# Nanobody mutations against the P-II nitrogen regulatory protein

The nanobody covers a mostly helical surface on nitrogen regulatory protein P-II from Spirochaetales. One helical stretch presents glutamate and tyrosine side chains and leads into a proline-containing loop, while another presents a proline and small alanines among several lysines.

Target sequence: MQRVEIISNKSVEDDVTQALEEYVPDILYTKFPLVYGRGGNDRKLGNTTWPEKNFVLVSYIEDEDLPKVQAVMKAIKKKFPGEGIKLFAIKAEEPF

Starting nanobody: QWQLVESGGGLVQAGGSLRLSCTASGFSFGNEMDGWYRQTAGNEREWVAFIILFDVTQYADSVKGRFTISRDNAKNTVYLQMNSLKPEDTAVYYCATFVVIDKPAREYKEYWGQGTPVTVSS

This is the structural model for those sequences.
């Protein structure tokens, strides 16, 4: 089982959740719909980084679904190449 | 009715190449996940590759770097280019498409081909 954690710009929240539900239809997730992050995506513009408005999505998935989640996030990054979008995955034990 | 038809399977020597094709009839490829799966005798069907929105692809580790999935929507066809074939790639290859037809109700349809056998001799 994998714990996946998506930390992403708030502007793409609906694109992320809609694509996950389309390609991983049984996905269960919990969302923190508004968080403030300090990002490193300012180098293109030479600007001081301001706190970004982000969301965090957490899901525990079977190992077989990780490639699907990864592909969804690659597609979102391709659609929004300038937005801060990160996926992290770690091994997790089964829930009680 | 809606059908997927695989072709391009056969016998090939190790190190060789094959190109599998999967043509849809009765519907058009679009926003769904299209993929290839394979099954060896006595084993469960395993995922090989898939393609989704914006032609984003993903591969099983066992085929990464050797296999390439692609899609030609004008021909309503999904391809699997298999290079540097190994005897371990011997299997029946299935094309599959998974379509969400109602997101609020989470209704899904699965379409599977009949399979095309691939034999890689050593």
């Amino acid at each position: 089982m994998q714990r996946v954690e998506i930390i992403s710009n708030k502007s793409v929240e609906d694109d992320v959740t809609q694509a996950l539900e389309e390609y991983v239809p049984d996905i269960l997730y919990t969302k923190f719909p508004l968080v403030y992050g300090r990002g490193g995506n300012d180098r293109k513009l030479g600007n001081t980084t301001w706190p970004e408005k982000n969301f965090v999505l957490v899901s525990y998935i079977e190992d077989e679904d990780l490639p699907k989640v990864q592909a969804v996030m690659k597609a979102i990054k391709k659609k929004f190449p300038g937005e801060g979008i990160k996926l992290f995955a770690i091994k997790a034990e089964e829930p009680f | 009715q809606w059908q997927l038809v695989e072709s391009g399977g056969g016998l090939v020597q190790a190190g060789g190449s094959l190109r599998l094709s999967c043509t849809a009839s009765g519907f058009s490829f679009g926003n769904e996940m299209d993929g290839w799966y394979r099954q060896t005798a006595g084993n469960e069907r395993e995922w090989v590759a898939f393609i989704i929105l914006f032609d984003v692809t993903q591969y099983a580790d066992s085929v990464k770097g050797r296999f390439t999935i692609s899609r030609d929507n004008a021909k309503n066809t999904v391809y699997l280019q298999m290079n540097s074939l190994k005897p371990e790639d011997t299997a029946v290859y299935y094309c599959a498409t998974f379509v969400v037809i109602d997101k609020p109700a989470r209704e899904y349809k699965e379409y599977w081909g009949q399979g095309t056998p691939v034999t890689v001799s050593s």

All structures and outcomes here are computed, with designs compared at their predicted interfaces, and none is measured. Residues are numbered sequentially along each chain, without an antibody numbering scheme.

In the starting model, the nanobody's CDR2 lies along the target from Pro67 to Lys79, and framework residue Trp47 also touches target Pro67. CDR1 and CDR2 meet at target Tyr23, while CDR3 reaches target Glu22 and Pro25. Each variant is built from and compared with the incumbent, the best design so far.

## 1. Lys103Asn

Lys103Asn in CDR3 ranks far worse than the starting design. The lysine forms a salt bridge with target Glu22, whereas the variant cannot be placed reliably on the target. Asparagine is shorter and uncharged, so losing that charge pair is a likely cause.

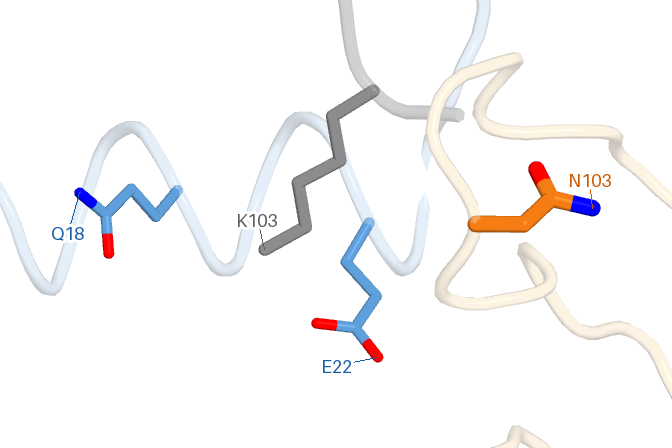
Lys103Asn laid onto the incumbent's pose, with the old side chain gray, the new one orange, and target Gln18 and Glu22 blue. In every panel, a dashed line is a polar contact in that particular model; the discussion ignores those that don't recur across predictions.

## 2. Phe54Trp and Arg106Leu

Combining Phe54Trp in CDR2 with Arg106Leu in CDR3 gives a large predicted loss. Phe54 rests against target Ala75, Lys78 and Lys79 and makes a backbone hydrogen bond to Lys78, while Arg106 only grazes target Pro25. The new contacts are uncertain. Tryptophan may be too bulky, but either mutation could be responsible.

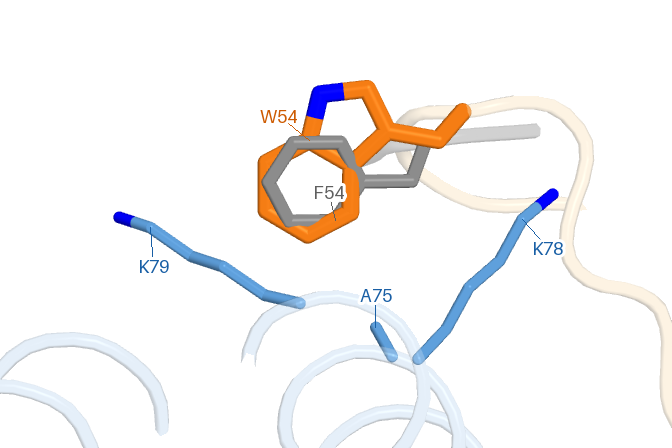
Phe54Trp beside target Ala75, Lys78 and Lys79.

## 3. Gln58Glu

With Gln58Glu in CDR2, the design ranks far worse. Gln58 lies against target Pro67 and hydrogen bonds to its backbone, as well as to target Gln70 and Lys74. The variant has no dependable pose. Glutamate has nearly the same shape but cannot donate a hydrogen bond to a backbone carbonyl, which suggests that the amide matters.

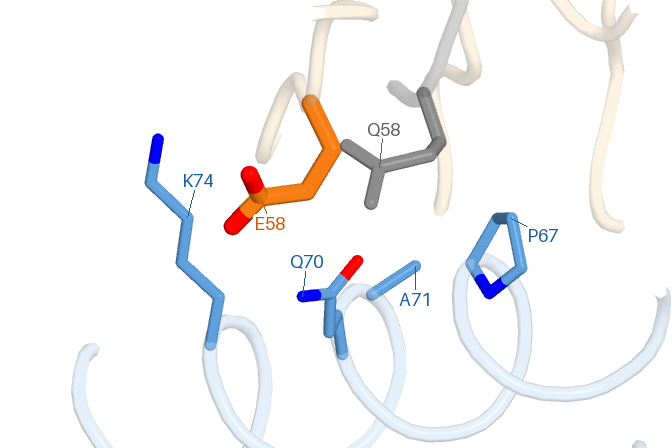
Gln58Glu with target Pro67, Gln70, Ala71 and Lys74.

## 4. Phe50Glu and Tyr108Phe

Phe50Glu in CDR2 and Tyr108Phe in CDR3 together bring a large predicted loss. In the incumbent, Phe50 covers target Pro67, Lys68 and Ala71, and Tyr108 leans on target Pro25. Neither replacement can be located with confidence. Burying a carboxylate in place of a nonpolar ring is usually costly, although this pair does not isolate that effect.

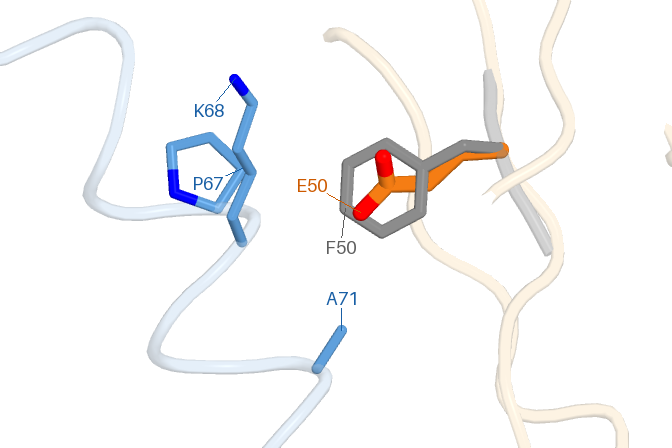
Phe50Glu laid onto the incumbent's pose, near target Pro67, Lys68 and Ala71.

## 5. Tyr108Phe

Tyr108Phe alone ranks far worse, so the preceding loss cannot simply be assigned to Phe50Glu. Phenylalanine keeps the ring that meets target Pro25, yet the binding mode becomes uncertain. The hydroxyl appears important, though the starting contacts do not show why.

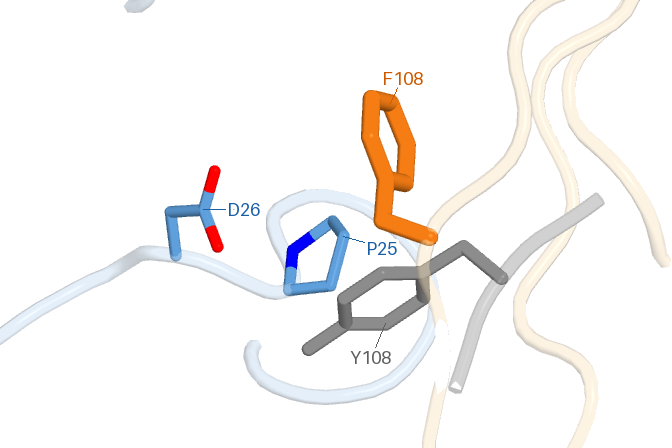
Tyr108Phe next to target Pro25 and Asp26.

## 6. Ile52Leu

Ile52Leu in CDR2 produces a large predicted loss. Ile52 touches both helical stretches, at target Tyr23 and Ala71, and no reliable arrangement emerges with leucine. The two side chains are equal in size but branch differently, so this spot may select for shape as well as hydrophobicity.

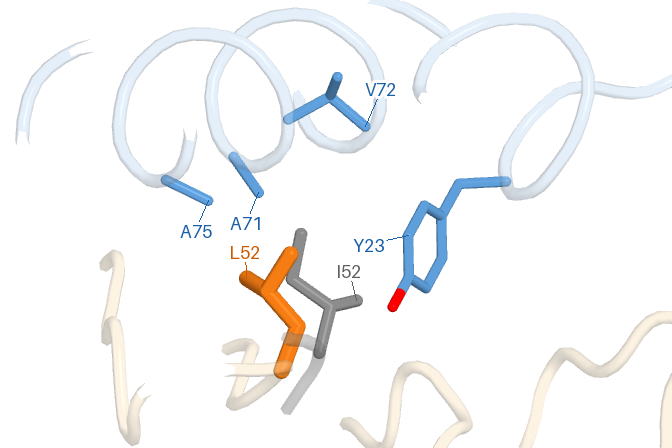
Ile52Leu among target Tyr23, Ala71, Val72 and Ala75.

## 7. Met33Phe

The CDR1 variant Met33Phe ranks far worse. Methionine fits against target Tyr23 and Lys68, while the phenylalanine's contacts remain unresolved. A broad, rigid ring may not fit a space that accepts an aliphatic chain.

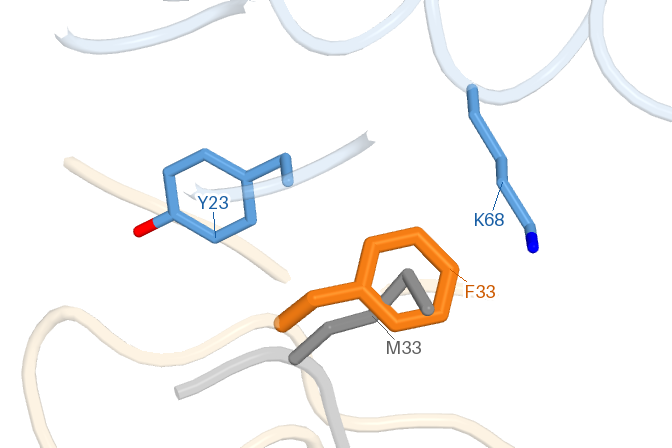
Met33Phe beside target Tyr23 and Lys68.

## 8. Val100Arg

For Val100Arg in CDR3, the predicted loss is large. Valine sits against target Glu22. Arginine could in principle pair with that glutamate, but the prediction yields no trustworthy complex. Its length may be hard to accommodate where a compact side chain already reaches the target.

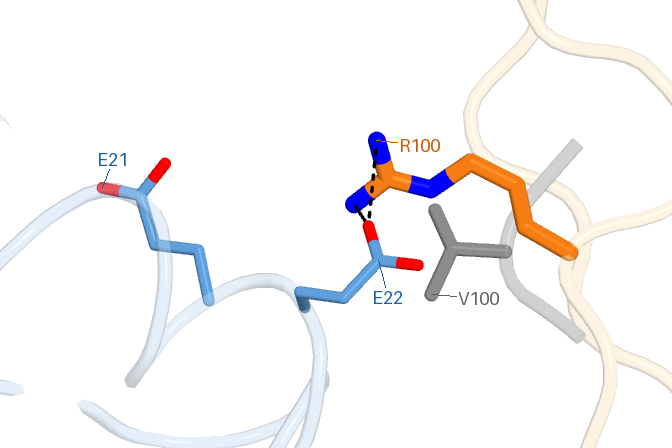
Val100Arg near target Glu21 and Glu22.

## 9. Arg106Asn

Arg106Asn in CDR3 ranks far worse. The arginine makes only glancing contact with target Pro25, yet the variant has no well-defined placement. Direct contacts do not explain a loss this large; an effect on loop shape or on attraction to nearby acidic target residues is possible.

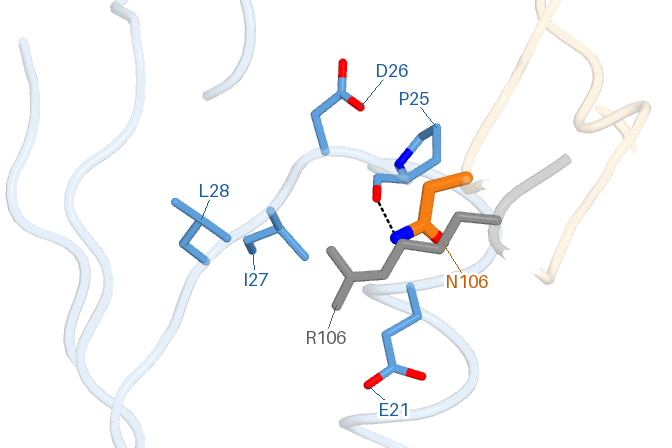
Arg106Asn with target Glu21, Pro25, Asp26, Ile27 and Leu28.

## 10. Leu53Phe and Gln58Gly

The CDR2 pair Leu53Phe and Gln58Gly gives a large predicted loss. Leu53 makes a backbone hydrogen bond to target Tyr23, and Gln58 bonds to target Pro67, Gln70 and Lys74. The variant's pose is unreliable. Glycine removes the glutamine side chain entirely, a plausible cause, but the added ring could also contribute.

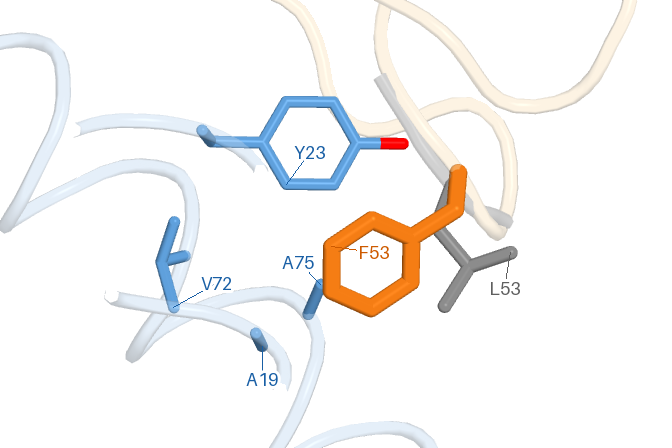
Leu53Phe near target Ala19, Tyr23, Val72 and Ala75.

## 11. Phe54Tyr and Val56Tyr

With Phe54Tyr and Val56Tyr, both in CDR2, the nanobody ranks far worse. The original residues share target Ala75, with Phe54 extending to Lys78 and Lys79 and Val56 to Ala71 and Lys74. Where the tyrosines would sit is unclear. They may crowd this closely fitted helix, though their effects cannot be separated.

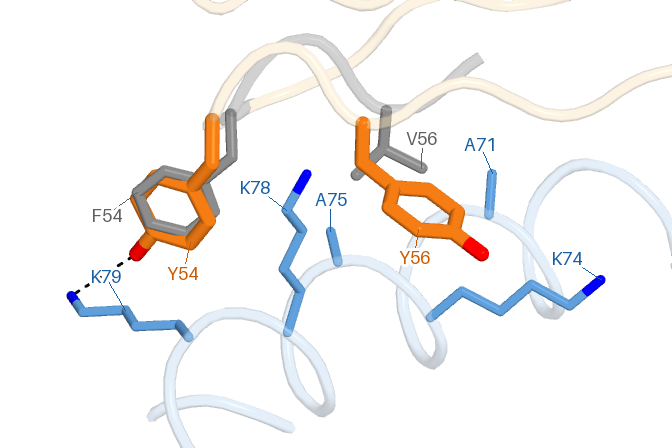
Val56Tyr and Phe54Tyr along target Ala71, Lys74, Ala75, Lys78 and Lys79.

## 12. Asn31Arg and Val56Leu

Asn31Arg in CDR1 plus Val56Leu in CDR2 leads to a large predicted loss. Asn31 has a backbone hydrogen bond to target Tyr23, and Val56 nestles against target Ala71, Lys74 and Ala75. The variant offers no dependable contacts for comparison. Both replacements are larger, and either might disturb the fit.

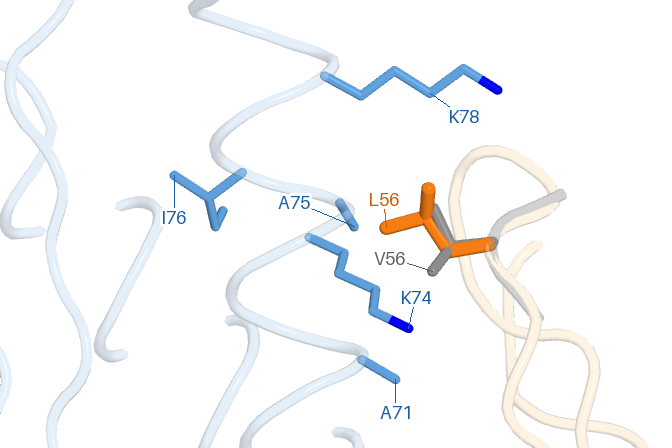
Val56Leu laid onto the incumbent's pose, with target Ala71, Lys74, Ala75, Ile76 and Lys78.

## 13. Phe50Tyr and Arg106Tyr

The variant carrying Phe50Tyr and Arg106Tyr ranks far worse, leaving the starting design as the incumbent. It adds a hydroxyl to the ring covering target Pro67, Lys68 and Ala71, removes the charge near target Pro25, and has no clear binding mode. Since Arg106Asn alone also ranks far worse, the hydroxyl need not be the cause.

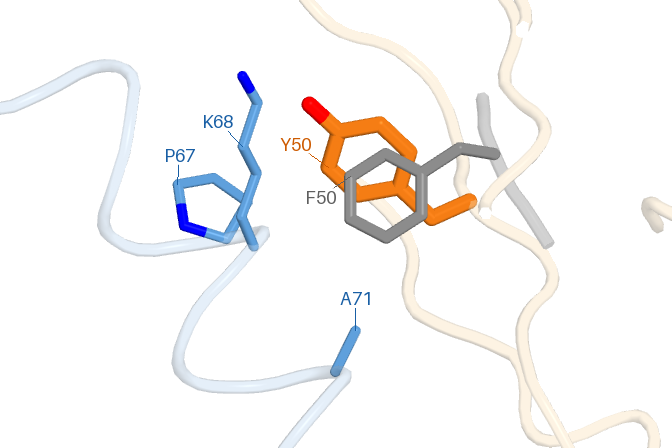
Phe50Tyr beside target Pro67, Lys68 and Ala71.

## 14. Lys103Arg

Lys103Arg in CDR3 ranks better and becomes the incumbent. Like lysine, arginine forms a salt bridge with target Glu22. Taken with the loss for asparagine, this suggests a preference for a long, positively charged side chain. The guanidinium group may meet the carboxylate with better geometry, although the unchanged partner does not itself explain the gain.

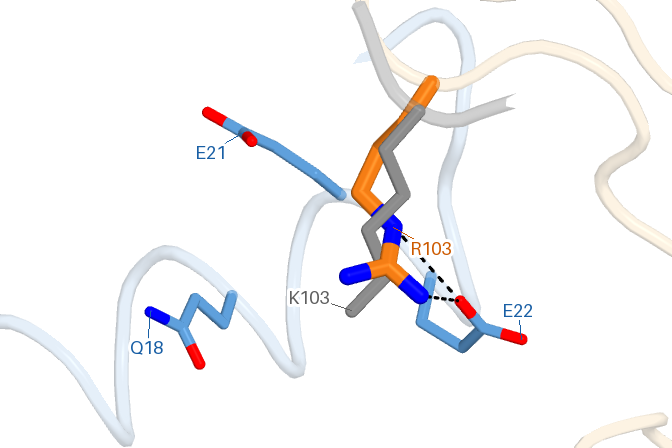
Lys103Arg with target Gln18, Glu21 and Glu22.

## 15. Met33Leu

Adding Met33Leu in CDR1 to the Lys103Arg incumbent gives a large predicted gain, and both mutations carry forward. Leucine keeps methionine's contacts with target Tyr23 and Lys68, and nanobody Gln58 now also touches target Ala71. Leucine is less flexible than methionine and smaller than phenylalanine, so it may fill the space neatly and let the neighboring CDR2 settle closer.

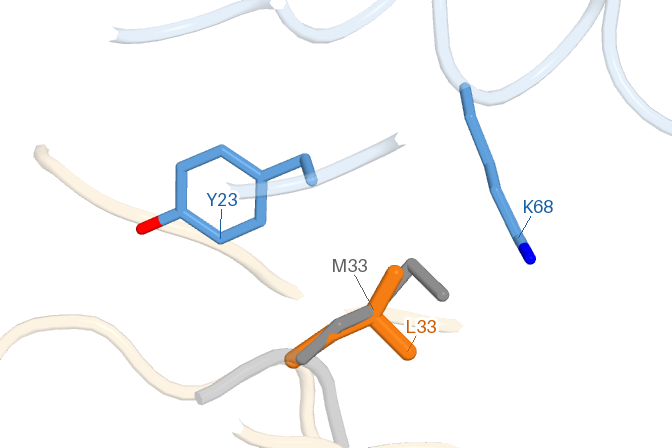
Met33Leu beside target Tyr23 and Lys68.

## 16. Leu53Arg and Phe98Leu

Leu53Arg in CDR2 with Phe98Leu in CDR3 ranks better, and both are kept. In the incumbent, Leu53 lies against target Tyr23 as well as making its backbone hydrogen bond. Arginine preserves both interactions and adds a hydrogen bond to the same tyrosine. Phe98 has no consistent target contact, whereas Leu98 meets target Pro25, and nanobody Tyr108 gains contact with target Asp26. Either mutation, or both, could account for the predicted gain.

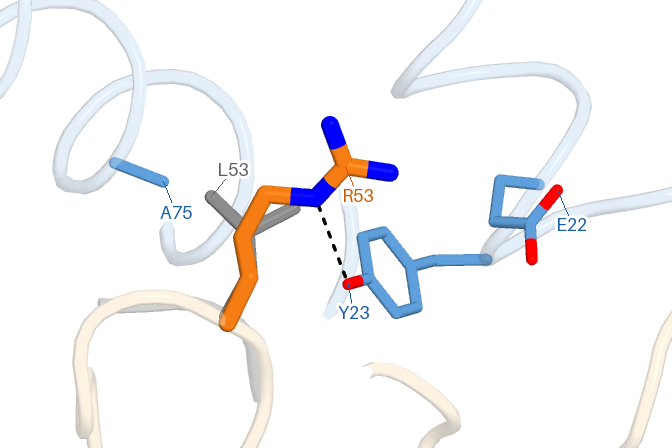
Leu53Arg near target Glu22, Tyr23 and Ala75.

## The final design

The best design overall carries Met33Leu, Leu53Arg, Phe98Leu and Lys103Arg. It ranks far better than the start, and its interface is predicted with confidence.

Final nanobody: QWQLVESGGGLVQAGGSLRLSCTASGFSFGNELDGWYRQTAGNEREWVAFIIRFDVTQYADSVKGRFTISRDNAKNTVYLQMNSLKPEDTAVYYCATLVVIDRPAREYKEYWGQGTPVTVSS

In this model, nanobody Arg103 lies against target Gln18 and Glu21, and its salt bridge is with Glu21 instead of Glu22. Nanobody Val100 touches target Pro25 as well as Glu22. Nanobody Tyr108 hydrogen bonds to target Asp26, which suggests a role for its hydroxyl.

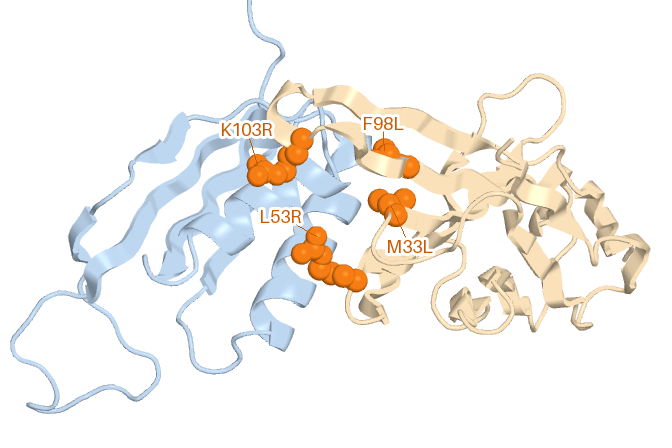
The final complex, with the target pale blue, the nanobody pale orange, and side chains that differ from the start as orange spheres.

## What the predictions favor

The predictions favor a closely fitted nonpolar core. Nanobody Leu33 and Ile52 meet target Tyr23, while Trp47, Phe50, Val56 and Phe54 follow the target from Pro67 to Lys79. Leucine at position 33 gives the largest isolated predicted gain.

Around that core, they favor an amide at nanobody position 58, arginine at 103 facing the target's glutamates, and tyrosine at 108 against the Pro25–Asp26 loop. Nanobody positions 31 and 53 supply backbone hydrogen bonds to target Tyr23. Arg53 and Leu98 are supported only as a pair, and Arg106 is worth retaining despite its slight contact.

Single mutations argue against phenylalanine at nanobody position 33, leucine at 52, glutamate at 58, arginine at 100, asparagine at 103 or 106, and removal of the hydroxyl at 108. Larger side chains at 54 and 56 and more polar ones at 50 also look unfavorable, but appear only alongside other mutations. Even conservative substitutions can bring large predicted losses on this surface, so side-chain shape and hydrogen-bonding groups deserve as much attention as charge and hydrophobicity.